# Designing a minibinder for a rhodanese-like protein from Nitrospinota

The site on this rhodanese-like domain-containing protein from Nitrospinota posed a mixed chemical problem. A small nonpolar patch lay among charges of both signs, next to a loop with exposed backbone. A binder had to cover the greasy surface while compensating the nearby polar groups for the water they would lose.

The target sequence: MEHISADELHNRIATLSPEDLILDVRSPSEFNEGHIEGAQNTPHEEVTGEADSLKSHKTVYVHCKMGGRAKIAAEALQGAGLENIVCVSDGGMQRWIDMDWPVVK

The starting minibinder, 69 residues long: QSEREEIRREVVSFMELFRLYRRRRGLEGEPPTREDYLILYDLLASYSDEERRIAIEILRREYGIPIRQ

Every structure and binding outcome here came from prediction, and none from measurement.

The binder initially laid two helices across the site. Its first gathered Phe14, Leu17, Phe18 and Tyr21 around the target's Ile72 and paired Arg24 and Arg25 with the target's Glu75. Its second set Asp42 against the target's Met66 to Arg69 stretch. In each round, a script made replacements in the best design so far, called the template.

Round 1. L17A, R25H and S46L came together. On the binder's first helix, Leu17 had rested on target Ile72 and Arg25 had paired with target Glu75, while Ser46 on the second had grazed target Ser27, Glu30 and Arg69. Due to these replacements, the predicted interaction was severely undermined, and they were dropped. No reliable bound arrangement emerged. Losing nonpolar surface and a salt bridge could have contributed, but the effects could not be separated.

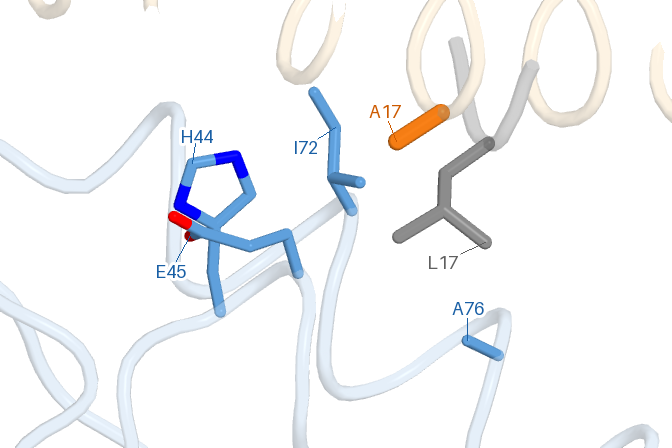
L17A, with the old side chain in gray, the new one in orange, and target His44, Glu45, Ile72 and Ala76 in blue. Each close-up shows one of several predicted models, with close polar atoms joined by dashes; the description keeps to bonds found in a majority of the models.

Round 2. L20F changed a first-helix leucine that had made no lasting contact with the target. In this binder, the replacement boosted predicted binding and joined the template. Phe20 lay against target Glu75, Ala76 and Gly79, probably because a broad ring could reach the shallow surface left by alanine and glycine. Elsewhere on the binder, Leu17 gained target His44, Phe18 left target Ile72, and Glu10 no longer sat near the like charge of target Glu45.

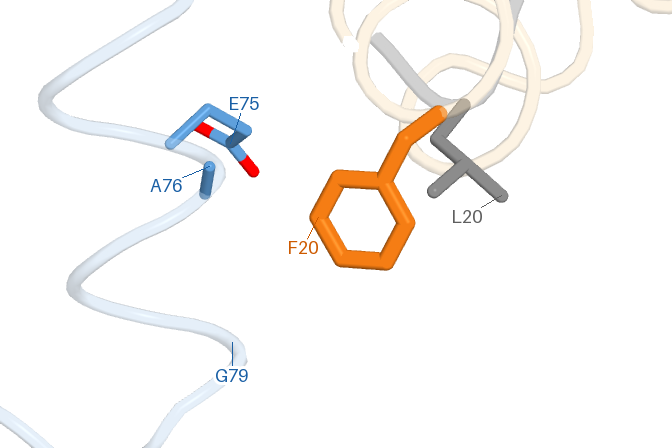
L20F beside target Glu75, Ala76 and Gly79.

Round 3. F14M, E35D and D42N spanned both contacting helices. Phe14 had touched target His44 and Ile72, and Glu35 had paired with target Lys71. Asp42 had hydrogen-bonded to the target's backbone at Met66, Gly67 and Gly68 and formed a salt bridge with its Arg69. Put simply, this binder was predicted to stick far less tightly, so the template stayed. The variant could not be placed with confidence. Removing the aspartate's charge was a plausible cause, though it was not tested alone.

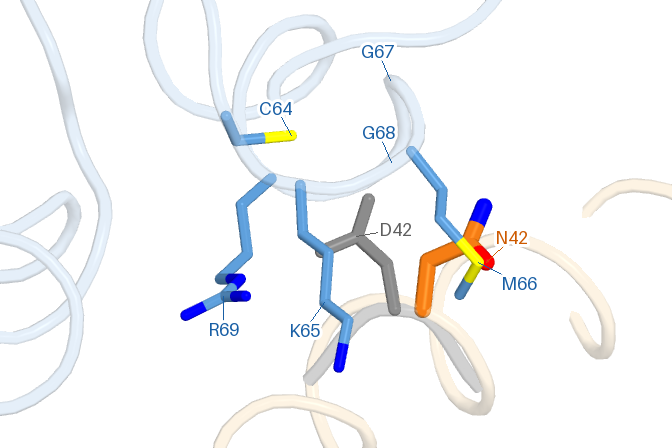
D42N, overlaid on the template's pose, with target Cys64 through Arg69.

Round 4. A45S added a hydroxyl to a second-helix alanine that had leaned on target Lys65 and made a backbone hydrogen bond to it. Modelled binding after A45S was stronger, and the serine was kept. Ser45 preserved both interactions, while the binder's neighboring Ser46 settled against target Glu30. No new hydrogen bond explained the gain, which may have reflected a small shift in the seating of the helix.

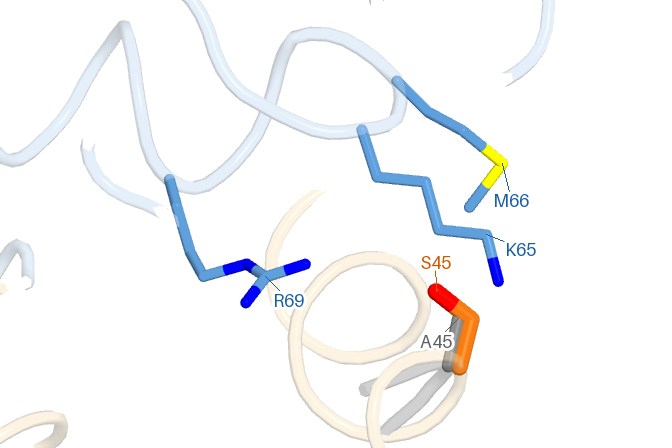
A45S with target Lys65, Met66 and Arg69.

Round 5. L43F came with R60E and R61E. Leu43, on the second helix, had only brushed target His44 and Arg69, and the third-helix arginines had no regular partners on the target. Through these replacements the binder's predicted affinity rose, and all were carried forward. Phe43 packed against target His44 and Arg69, the glutamates stayed out of the interface, and Ser46 eased off target Glu30. The ring probably filled space that leucine had left, although the more negative overall charge might also have mattered.

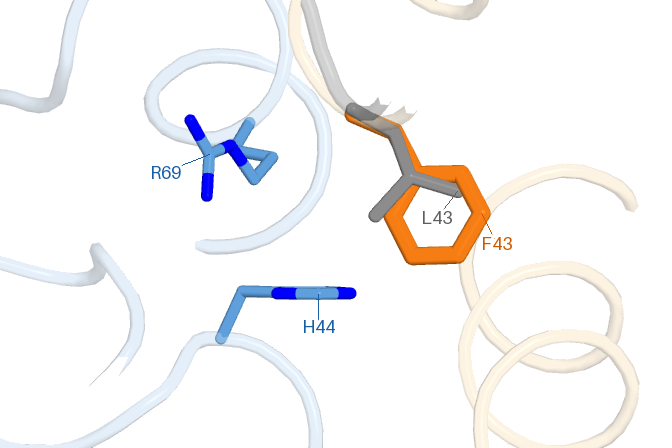
L43F next to target His44 and Arg69.

Round 6. D42S replaced the second-helix aspartate, which had been bonding to the target's backbone at Gly67, Gly68 and Arg69 and pairing with that arginine's charge. With D42S on the binder, computed binding was sharply down against the template, and Asp42 was retained. There was no dependable complex to inspect. Backbone NH groups at the start of a helix often cradle an anion, and a short, neutral serine was presumably a poor substitute for the carboxylate.

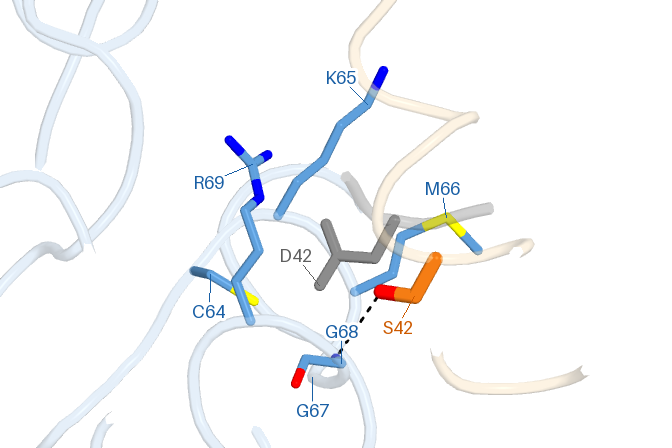
D42S and the target stretch from Cys64 to Arg69.

Round 7. Y21F, E35Q and I39L all altered neighbors of target Lys71. Glu35 had formed a salt bridge with it, Tyr21 had also touched target Ile72 and Glu75, and Ile39 on the second helix had also touched target Gly68 and Ile72. Due to this set, the modelled interaction was badly weakened, and the template stood. No convincing pose was found, leaving the lost hydroxyl, the lost charge and the altered branching all as possible causes.

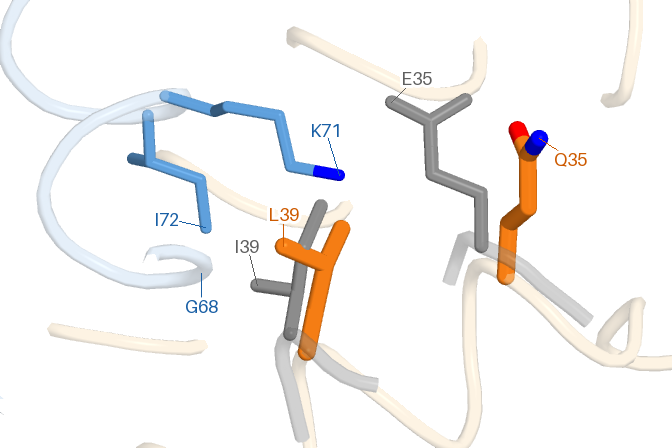
I39L and E35Q near target Gly68, Lys71 and Ile72.

Round 8. L17Q was combined with F43W and S46Y. Leu17 had nestled among target His44, Glu45, Ile72 and Ala76, Phe43 had covered target His44 and Arg69, and Ser46 had skimmed target Glu30 and Arg69. In this binder, the replacements greatly reduced predicted binding and were discarded. Gln17 hydrogen-bonded to target His44 and still met Ile72, but no longer Glu45 or Ala76, and the binder's Ser13 also left target Glu45. Trp43 kept the old ring's partners, and Tyr46 reached target Ser27 and Glu30. Burying a polar amide may have cost more than its bonds repaid, or the larger rings may have fitted poorly.

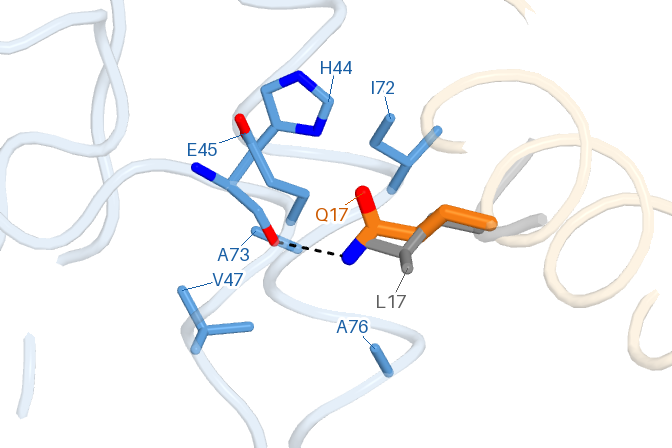
L17Q among target His44, Glu45, Val47, Ile72, Ala73 and Ala76.

Round 9. E10N, S46A and L59F changed one position in each helix. Of the old residues, only Ser46 had any regular touch on the target, lightly at Glu30 and Arg69. Put simply, the binder was expected to stick about as before, and the template was unchanged. Ala46 rested on target Glu30, while Asn10 and Phe59 found no steady partners, suggesting that these were peripheral changes.

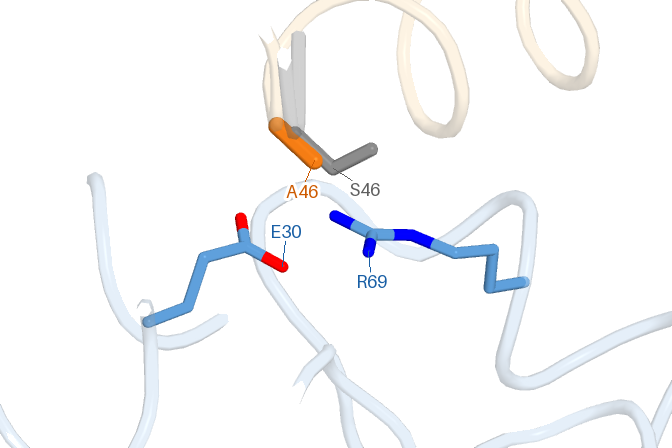
S46A with target Glu30 and Arg69.

Round 10. V12A trimmed a first-helix valine that had lain outside the interface. Predicted binding after V12A was about the same, and the valine stayed. Ala12 was likewise out of contact, which probably explained the tolerance. The binder's Arg24 picked up a hydrogen bond to target Gln78 without evident benefit.

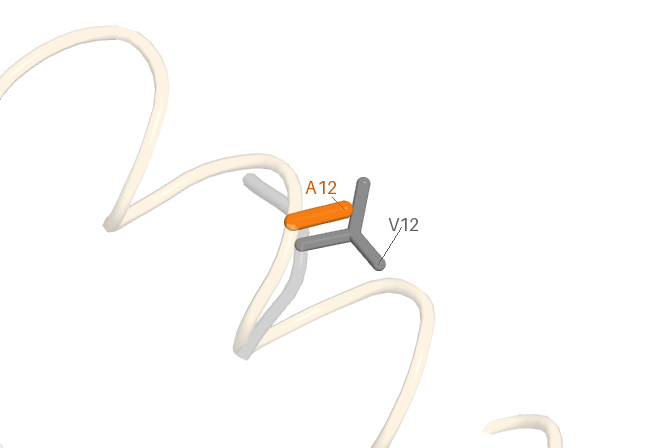
V12A, with no target residue near enough to be drawn.

Round 11. L17F, Y21N and R24L ran along the first helix. Leu17 had sat among target His44, Glu45, Ile72 and Ala76, Tyr21 had spanned target Lys71, Ile72 and Glu75, and Arg24 had paired with that glutamate. Through these replacements the computed affinity fell steeply, and none was kept. Phe17 added target Val47 to the leucine's contacts, but Asn21 reached only target Ile72. Leu24 scarcely met target Glu75, which Phe20 also lost. The loosened hold around that glutamate likely outweighed any extra packing.

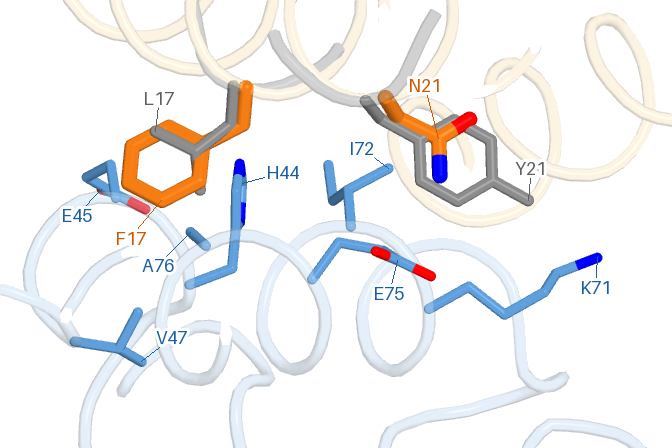
L17F and Y21N with target His44, Glu45, Val47, Lys71, Ile72, Glu75 and Ala76.

Round 12. E35D, S46K and R68P were tried together. Glu35 had paired with target Lys71, Ser46 had grazed target Glu30 and Arg69, and the binder's Arg68 had sat in a loop with no stable target contact. With these on the binder, predicted binding was up, and the variant became the template. Asp35 kept the salt bridge, making E35D a less likely culprit in round 3. Lys46 only brushed target Ser27, Glu30 and Arg69, and Pro68 stayed out of the interface. The contacts did not explain the gain.

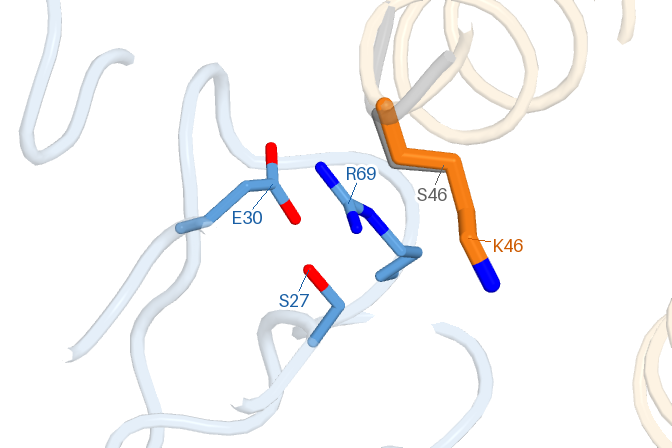
S46K near target Ser27, Glu30 and Arg69.

Round 13. F14S, L17K and F20R put polar side chains along the first helix. Phe14 had touched target Ile72, Leu17 had touched target His44, Ile72 and Ala76, and Phe20 had covered target Glu75 and Ala76. Due to these replacements, the predicted interaction was deeply undermined, and they were set aside. Ser14 hydrogen-bonded to target His44, and Lys17 and Ser13 to the backbone of target Glu45, but Arg20 hardly engaged. The binder's Glu10 also neared target Glu45 again, and Ser45 lost its backbone bond to target Lys65. The new hydrogen bonds apparently could not make up for the lost nonpolar cover.

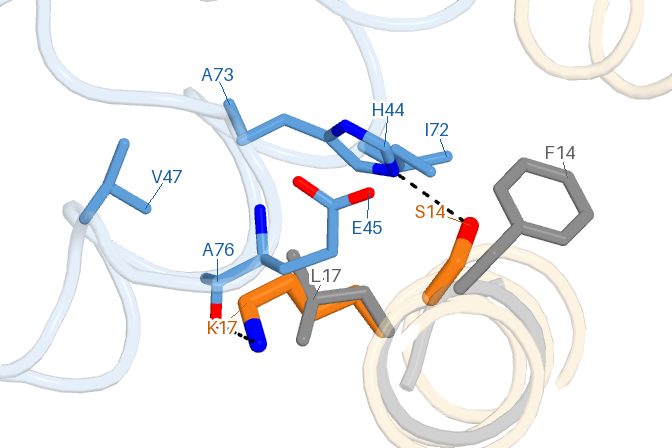
L17K and F14S among target His44, Glu45, Val47, Ile72, Ala73 and Ala76.

Round 14. S13T, F20V and Y21F altered the same helix. Ser13 had leaned on target Glu45, Phe20 on target Glu75 and Ala76, and Tyr21 on target Lys71, Ile72 and Glu75. In this binder, the changes reduced modelled binding and were not adopted. Thr13 and Phe21 kept their predecessors' contacts, but Val20 fell short of the target. Phe14 also lost target Ile72, and Leu17 lost target His44 and Ala76. Together with round 2, this pointed to the missing ring at position 20 as the likeliest cause.

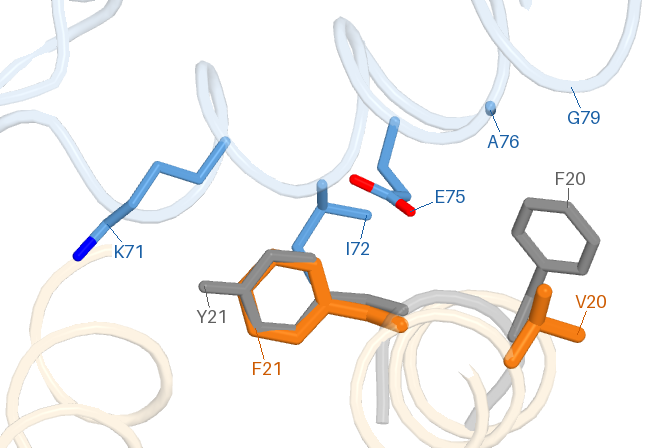
Y21F and F20V beside target Lys71, Ile72, Glu75, Ala76 and Gly79.

Round 15. D42Q put a longer, neutral amide where Asp42 had bonded to the target's backbone at Met66, Gly68 and Arg69 and paired with the arginine. Put simply, D42Q was predicted to make the binder stick much less tightly, and the aspartate remained. Gln42 still bonded to target Met66 and Gly68 but lost Arg69, whose positive charge now lay near the binder's Lys46. Packing also thinned at the binder's Leu17, Ile39 and Phe43. As with serine, the site seemed to need a compact negative group.

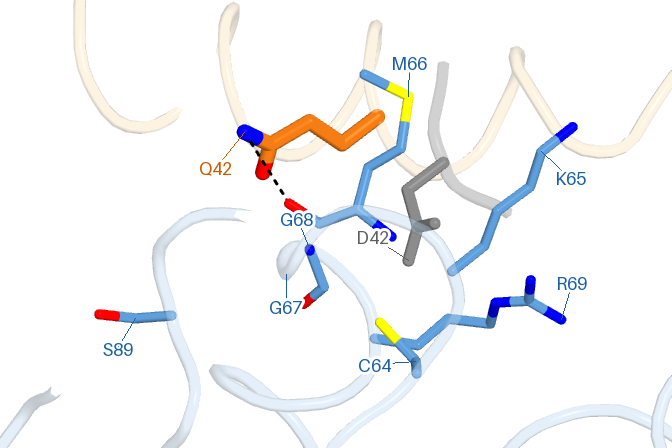
D42Q with target Cys64 through Arg69 and Ser89.

Round 16. S13A came with D35E and Y37F. Ser13 had touched target Glu45, Asp35 had paired with target Lys71, and Tyr37 on the second helix had no consistent partner. Computed binding afterward was essentially the same, so the template was retained. Ala13 and Glu35 reproduced the old contacts, and Phe37 stayed uninvolved. Either acid appeared able to serve at position 35.

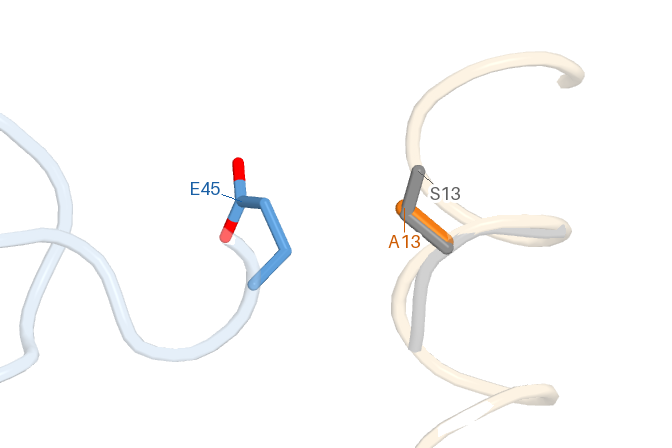
S13A next to target Glu45.

Round 17. R24Y, F43M and S45A were combined. Arg24 had paired with target Glu75 and hydrogen-bonded to target Gln78, Phe43 had rested on target His44, and Ser45 had made a backbone bond to target Lys65. Through these replacements the expected affinity fell a long way, and the template held. Tyr24 only grazed target Glu75, Met43 lay on target Arg69 instead of His44, and Ala45 kept its packing but lost the bond. Leu17 also left target Ala76. A new salt bridge from Lys46 to target Glu45 apparently could not offset these scattered losses.

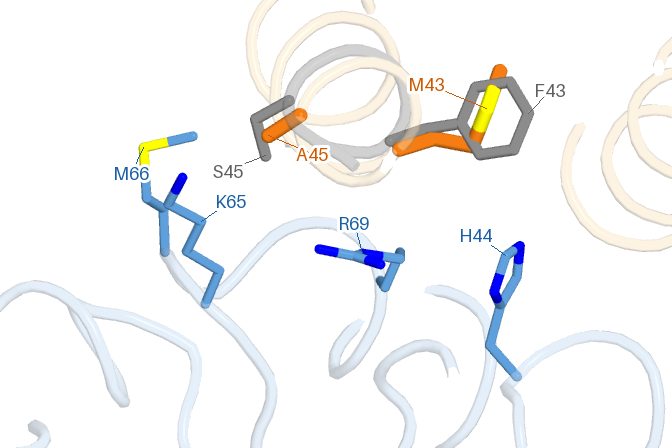
S45A and F43M with target His44, Lys65, Met66 and Arg69.

The best design overall was the template from round 12, carrying L20F, E35D, L43F, A45S, S46K, R60E, R61E and R68P. It was predicted to bind far better than the starting binder, with a confidently modelled interface.

Its sequence: QSEREEIRREVVSFMELFRFYRRRRGLEGEPPTRDDYLILYDFLSKYSDEERRIAIEILEEEYGIPIPQ

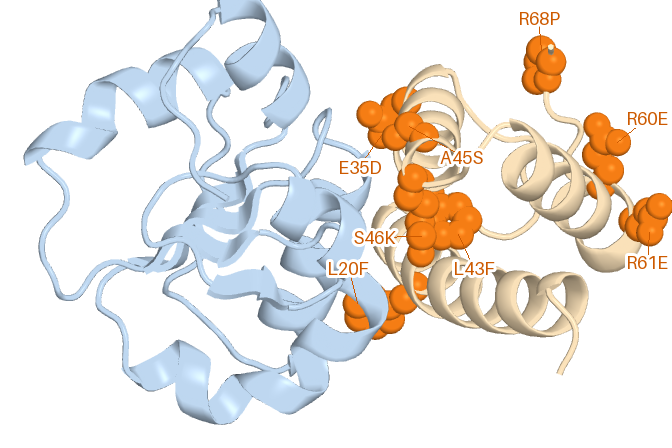
The whole final complex, with the target in pale blue, the binder in pale orange, and side chains that differ from the start as orange spheres.

What the predictions favored most clearly was an aspartate at binder position 42, meeting both the target's exposed backbone and the charge of its Arg69. Serine and glutamine were each very costly there on their own. Around that anchor, the favored second helix offered an acid at 35 for target Lys71, Ile39 against target Gly68, Lys71 and Ile72, and serine at 45 beside target Lys65. Phe43 covered target His44, although its benefit was never isolated.

On the first helix, the predictions favored nonpolar and aromatic cover for target Ile72 and Ala76, supplied by Phe14, Leu17, Phe20 and Tyr21, with the most direct evidence for the ring at 20. Arg24 closed the edge against target Glu75 and Gln78. Binder positions 10, 12, 13, 37 and 59 tolerated replacement with little predicted effect. The changes to avoid were neutralizing position 42, shrinking position 20, and combinations that made the nonpolar face polar or removed the arginines facing target Glu75. New hydrogen bonds or salt bridges elsewhere did not rescue predicted binding once those features were lost.